# A minibinder for a MerR family transcriptional regulator

A histidine projects from a loop of the target, a MerR family transcriptional regulator from Actinomycetota, offering a ring that can both pack and hydrogen bond. The following helix presents glutamine, threonine, isoleucine and two adjacent arginines to a 63-residue helical minibinder.

Target sequence: MERETHAVYVISVAAEIAGVHPQTLRIYERRGLLQPARTSGGNRRYSNADIRRLQRIAELANAGMNLEGIRQVLELESEVVRLRHEVEQLRNELLTASRQRRESNELVPLHQAITLFGRTPSIFRDKR

Starting binder: SFREEIERLVEELKEAKSDEELDAVFEEFERAEAENGGEGDEDAEDLFLRTFERARAARRAAQ

This is the structural model for those sequences.
Amino acid sequence: MERETHAVYVISVAAEIAGVHPQTLRIYERRGLLQPARTSGGNRRYSNADIRRLQRIAELANAGMNLEGIRQVLELESEVVRLRHEVEQLRNELLTASRQRRESNELVPLHQAITLFGRTPSIFRDKR
Amino acid sequence: SFREEIERLVEELKEAKSDEELDAVFEEFERAEAENGGEGDEDAEDLFLRTFERARAARRAAQ
């Protein structure tokens, strides 16, 4: 079964899909915009994820963004996705913890908590 | 200077009459980068690349 990150396409096919010249892909790689896999013979292979990234690069370039700007936007977009996922995980953990705490409080009588905490202290008698 | 050489190559891209001429100018650009020790001007590289792809796209649209 082929994975999203499995490297499939040779440079000529990747370039055609992205609508750019193959040598432009080499510059994109050198500038850090993508990292295609290499075969044992050193030939570049592009995954479906690489293709989507190339199409995004082309979109940003057509909007007039320079390559350093594109690199930073792609990095930020990736970080936003990661952070959103982390926020959703933490929110789910918080909701689960809140539900468990409410269920636990319904099962622990208040008078047992007071008894375990101890008797009313005689602090008021001592501090005169 | 490297920037001045790239600006000249950009003008050659605008005057190119075929895909073969565009590719030849790209090869000149790669040679110039290599002779500059790999510490090229990124703004000049961006200008060259944008001009190259625009010229190439315009020729493909005309065909």

All structures and effects described here are computed predictions, with no binding measurements behind them. Each step is compared with the parent sequence, the best design up to that point.

## Step 1: aspartate 46 to glutamine, leucine 49 to lysine

On the binder's third helix, Asp46 forms a salt bridge with target Arg31, touches Asn66 and hydrogen bonds to the Leu67 backbone. Binder Leu49 rests against target Thr24, Ile27 and Tyr28. Predicted binding is greatly reduced, and no reliable pose emerges. Losing an ion pair or forcing a charge into nonpolar surroundings could each be responsible.

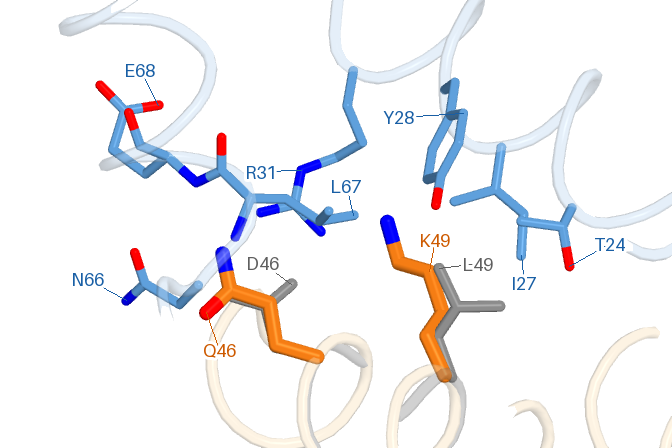
Binder Gln46 and Lys49 overlaid on the parent pose near target Thr24, Ile27, Arg31 and Leu67, with old side chains gray, new ones orange and target residues blue. The close-ups each come from a single predicted structure, whose polar contacts are dashed; the discussion ignores those that don't recur across predictions.

## Step 2: phenylalanine 26 to lysine, glutamate 42 to arginine

Phe26, on the binder's second helix, covers target Gln23 and Ile27. Binder Glu42 pairs with target Arg31, close to the like-charged Glu68. The variant is predicted to bind far worse and cannot be placed with confidence. Lost aromatic packing and repulsion from Arg31 are both plausible causes.

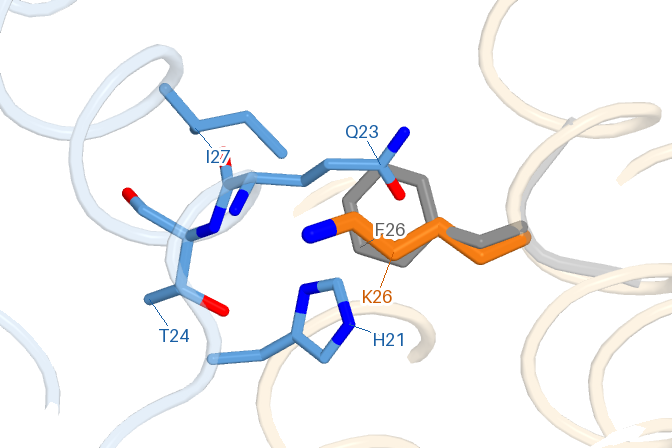
Binder phenylalanine 26 to lysine, overlaid on the parent pose near target Gln23 and Ile27.

## Step 3: arginine 56 to methionine

Arg56, on the binder's third helix, lies against target Val20 and His21. The replacement is predicted to be harmful, leaving the pose uncertain. A flexible nonpolar chain apparently cannot stand in for arginine here.

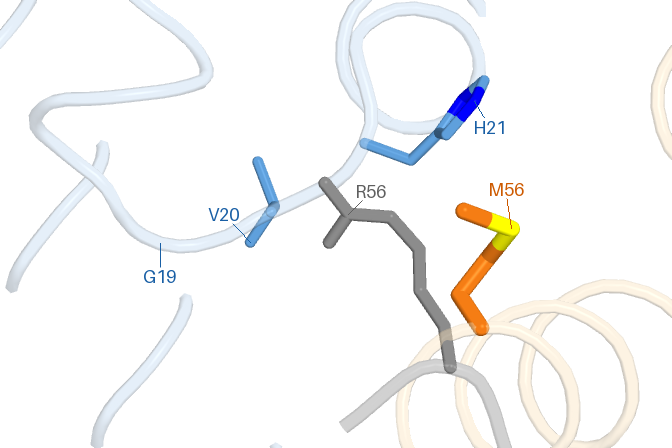
Binder arginine 56 to methionine, beside target Val20 and His21.

## Step 4: glycine 40 to isoleucine, alanine 55 to valine

Neither Gly40, in a binder loop, nor Ala55, on the third helix, has a steady target contact. Predicted binding is improved, and both replacements are kept. Ile40 now leans on target Arg30, while Val55 makes no lasting contact. The added packing is a likely explanation, although the two effects are not separated.

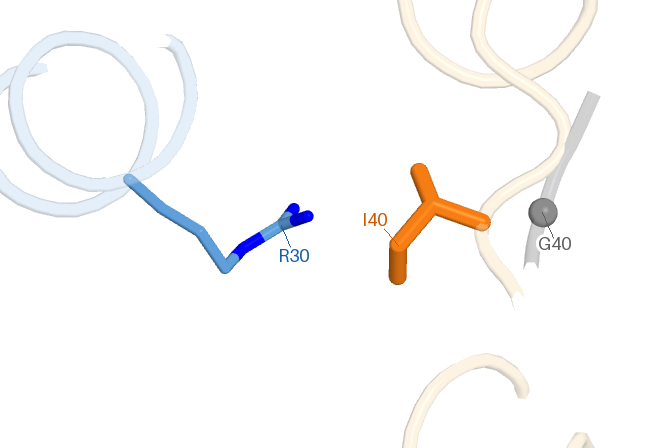
Binder glycine 40 to isoleucine, beside target Arg30.

## Step 5: phenylalanine 26 to tyrosine

This replacement adds a hydroxyl to the binder ring that covers target Gln23 and Ile27. It is predicted to destabilize the complex severely. Tyr26 keeps both contacts and even hydrogen bonds to the Gln23 backbone, so the contacts do not explain the loss. Stripping water from the hydroxyl may cost more than the bond repays.

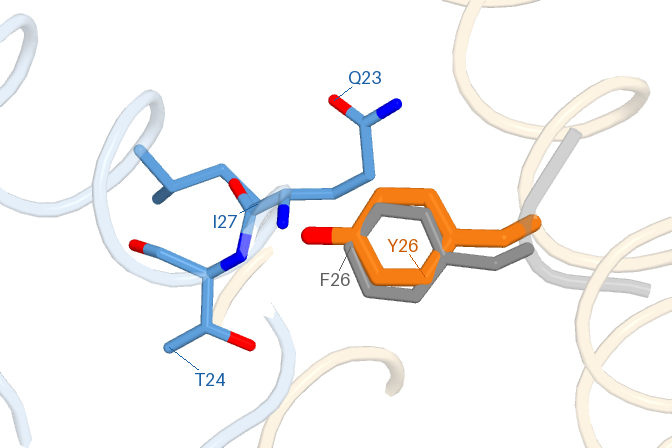
Binder phenylalanine 26 to tyrosine, with target Gln23, Thr24 and Ile27.

## Step 6: isoleucine 40 to methionine, aspartate 46 to glutamate

Binder Ile40 touches target Arg30, and binder Asp46 engages target Arg31 and Leu67. The variant is expected to be a much weaker binder and has no dependable pose. Since charge is conserved, side-chain length or shape probably matters at one or both positions.

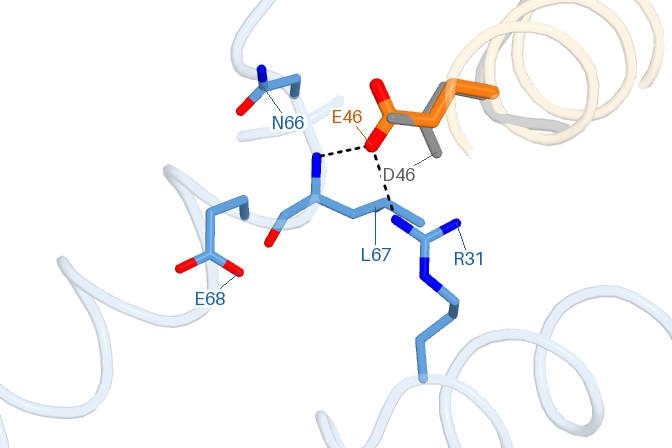
Binder aspartate 46 to glutamate, near target Arg31, Asn66 and Leu67.

## Step 7: asparagine 36 to glutamine, isoleucine 40 to glycine

Asn36, on the binder's second helix, has no steady target partner, whereas Ile40 meets target Arg30. The pair is predicted to bind worse. Neither new residue holds a target contact. This fits a useful role for Ile40, though Gln36 may share in the loss.

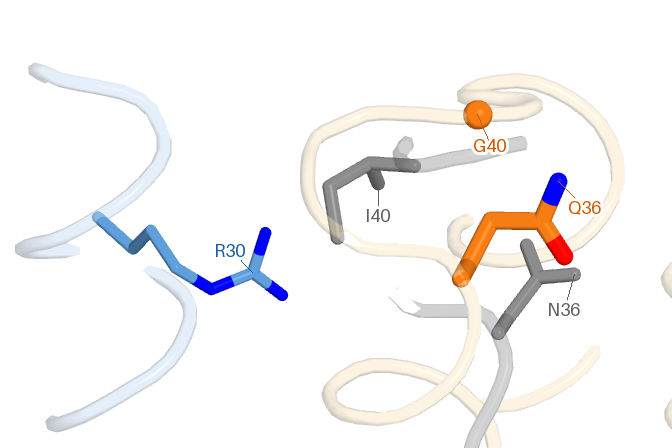
Binder isoleucine 40 to glycine and asparagine 36 to glutamine, with target Arg30.

## Step 8: glutamate 42 to aspartate

Glu42, early in the binder's third helix, both packs and pairs with target Arg31. Shortening it sharply reduces predicted binding, and no convincing pose remains. Charge alone seems insufficient: the carboxylate probably needs the reach of glutamate.

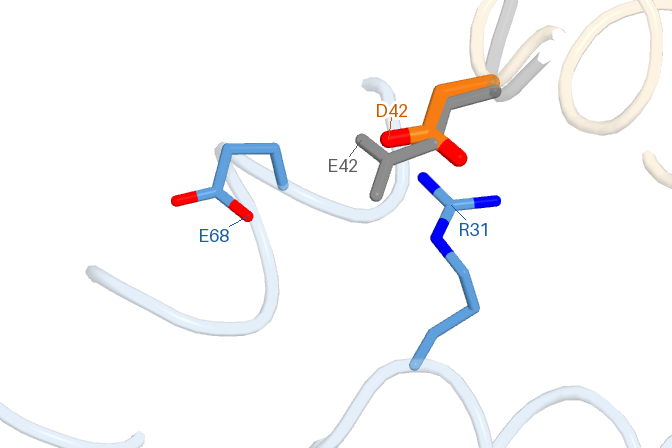
Binder glutamate 42 to aspartate, near target Arg31 and Glu68.

## Step 9: glutamate 30 to leucine

Glu30, on the binder's second helix, only grazes target Gln23. Leucine is predicted to be helpful and joins the parent sequence. Its contact is just as marginal, so the gain may instead reflect good helix propensity or the removal of a charge beside binder Phe26.

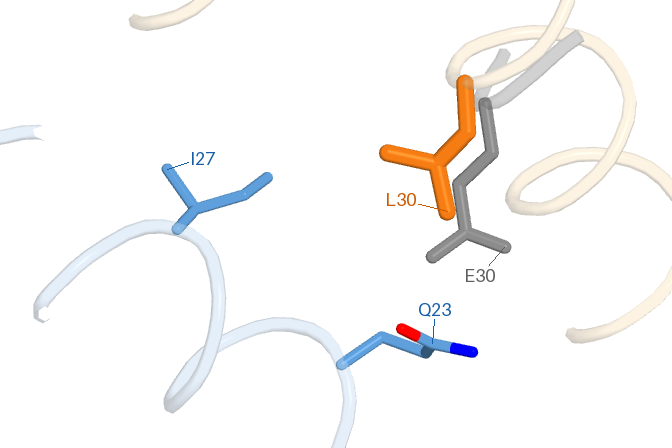
Binder glutamate 30 to leucine, near target Gln23 and Ile27.

## Step 10: glutamate 53 to asparagine

From the binder's third helix, Glu53 contacts target Val20 and hydrogen bonds to Thr24 and the His21 backbone. The replacement is predicted to be very harmful. Asn53 merely brushes Val20, probably being too short to make those bonds. Binder Ile40 and Arg56 also lose their respective contacts with target Arg30 and Val20, suggesting a wider shift.

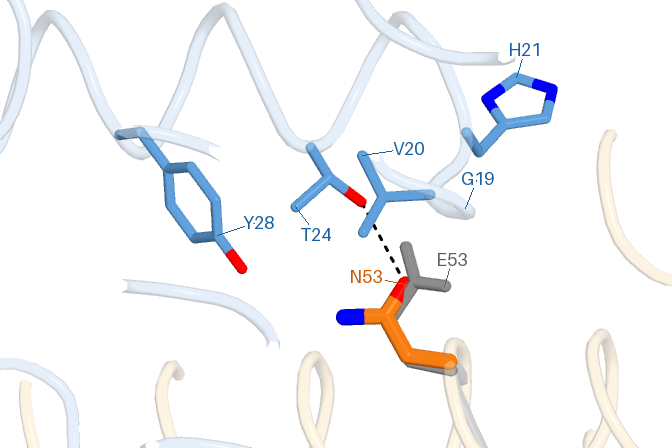
Binder glutamate 53 to asparagine, with target Val20, His21 and Thr24.

## Step 11: aspartate 23 to histidine, arginine 56 to leucine

Asp23, on the binder's second helix, hydrogen bonds to target His21, while binder Arg56 lies along target Val20 and His21. Predicted binding falls steeply. His23 touches His21 without the hydrogen bond, Leu56 loses steady contact, and binder Leu49 and Glu53 no longer pack against target Thr24. Either replacement could loosen the hold on the histidine loop.

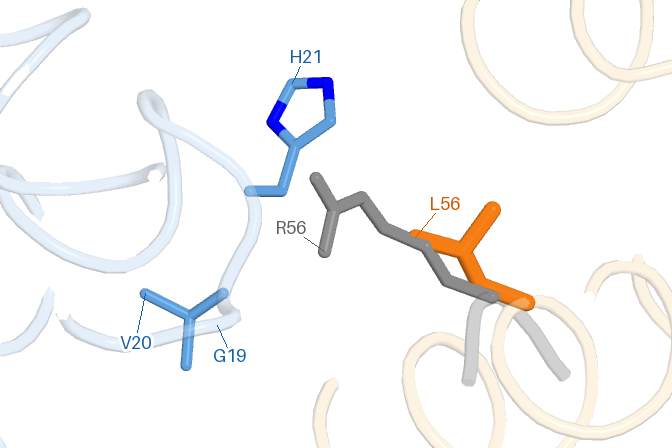
Binder arginine 56 to leucine, beside target Val20 and His21.

## Step 12: leucine 13 to isoleucine, valine 25 to isoleucine

These residues, on the binder's first and second helices, have no steady target contacts. Together the replacements are predicted to stabilize the complex, and both are carried forward. Neither isoleucine engages the target, but binder Phe26 now reaches target His21, perhaps through adjusted packing within the binder.

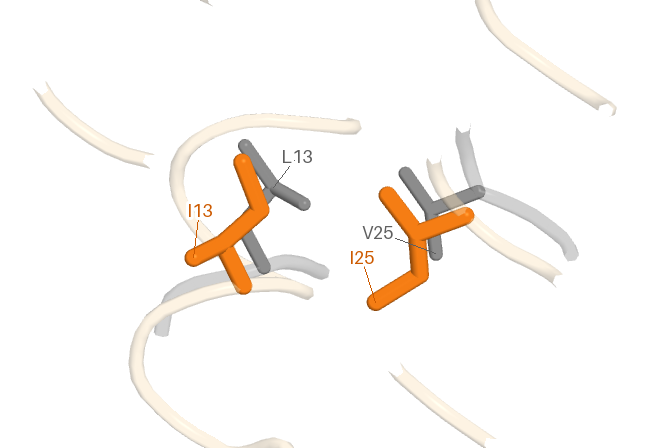
Binder leucine 13 and valine 25, each changed to isoleucine, with no target residue near enough to draw.

## Step 13: aspartate 23 to glutamate

Binder Asp23 shares a hydrogen bond with target His21. With glutamate, predicted binding is essentially unchanged, and the parent sequence stays. Glu23 preserves the bond and also packs against the histidine, suggesting room for either acid.

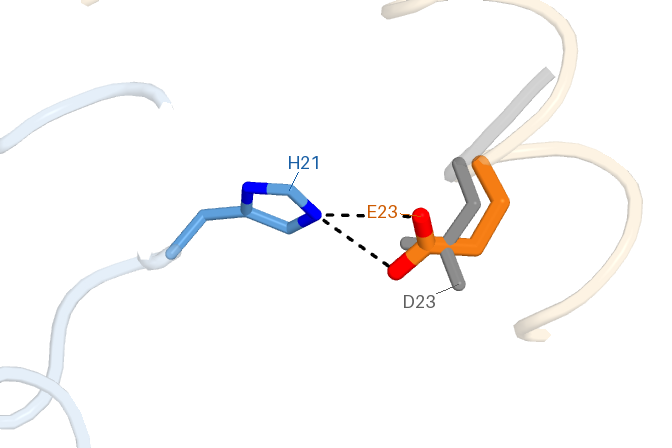
Binder aspartate 23 to glutamate, beside target His21.

## Step 14: glutamate 45 to glycine, glutamate 53 to phenylalanine

Glu45, on the binder's third helix, rests on target Ile27 and bridges Arg30 and Arg31. Binder Glu53 bonds to target His21 and Thr24. The variant is expected to be a far weaker binder, with no trustworthy pose. Neither new side chain can make those polar interactions, and glycine may also weaken the helix.

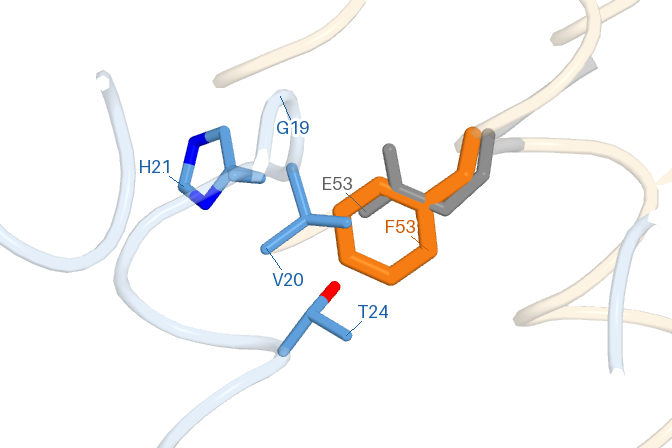
Binder glutamate 53 to phenylalanine, overlaid on the parent pose near target Val20, His21 and Thr24.

## Step 15: glutamate 45 to aspartate, phenylalanine 52 to glutamine

Binder Glu45 pairs with both target arginines, and Phe52, on the same binder helix, sits against target His21. The combination is predicted to destabilize the complex greatly, leaving its arrangement unresolved. Shorter reach, loss of the ring, or both may account for this.

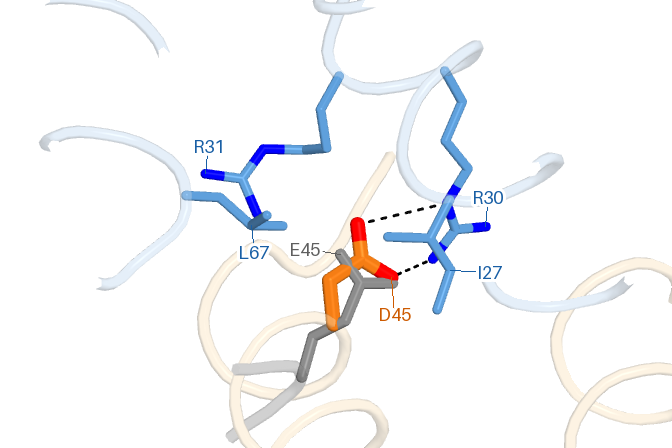
Binder glutamate 45 to aspartate, with target Ile27, Arg30 and Arg31.

## Step 16: phenylalanine 26 to asparagine, leucine 30 to isoleucine

Binder Phe26 spans target His21, Gln23 and Ile27, and binder Leu30 by now rests on Gln23. The variant is predicted to bind much worse. Both new residues touch only Gln23, and binder Asp23 loses its bond to His21. The missing ring is a likely cause, though Ile30 may contribute.

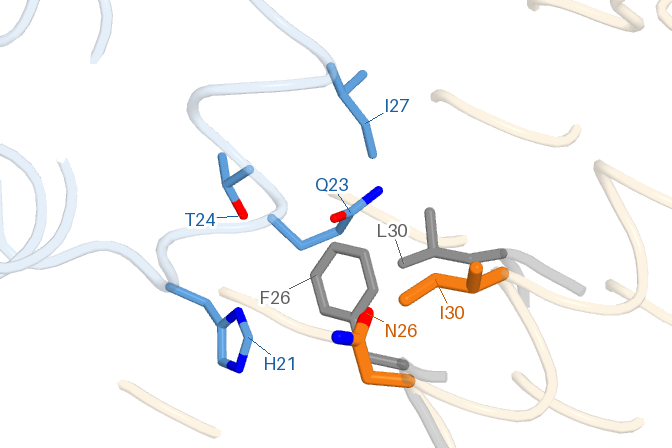
Binder phenylalanine 26 to asparagine and leucine 30 to isoleucine, with target His21, Gln23 and Ile27.

## The resulting design

The best design comes from step 12 and is predicted to bind far better than the start. It carries Ile13, Ile25, Leu30, Ile40 and Val55.

Final binder: SFREEIERLVEEIKEAKSDEELDAIFEEFLRAEAENGGEIDEDAEDLFLRTFERVRAARRAAQ

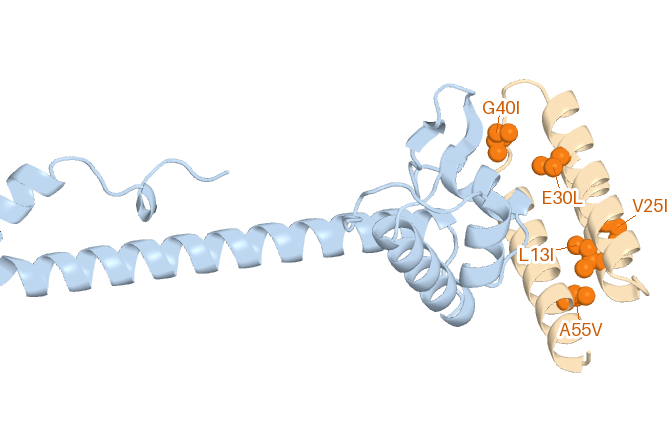
The final complex, with the target pale blue, the binder pale orange and side chains that differ from the start as orange spheres.

## What this target wants

At target Arg30 and Arg31, the predictions favor acids of suitable length: binder Glu42, Glu45 and Asp46, with Ile40 packing alongside. The evidence on length is clearest for Glu42, the only one replaced alone.

Around target His21 and Thr24, they favor binder Glu53 for hydrogen bonding, Arg56 for packing, either acid at position 23 and probably the ring of Phe52. Over target Ile27, they favor nonpolar side chains, namely binder Phe26 and, less certainly, Leu49. Salt bridges from binder Glu33 to target Arg30 and from binder Arg60 to target Glu16 remain untested.

The modelled results argue against shortening the acids at binder positions 42 and 53 or adding polarity at position 26. The predicted gains come with hydrophobic replacements at the rim of the interface or away from it, leaving the central residues in place.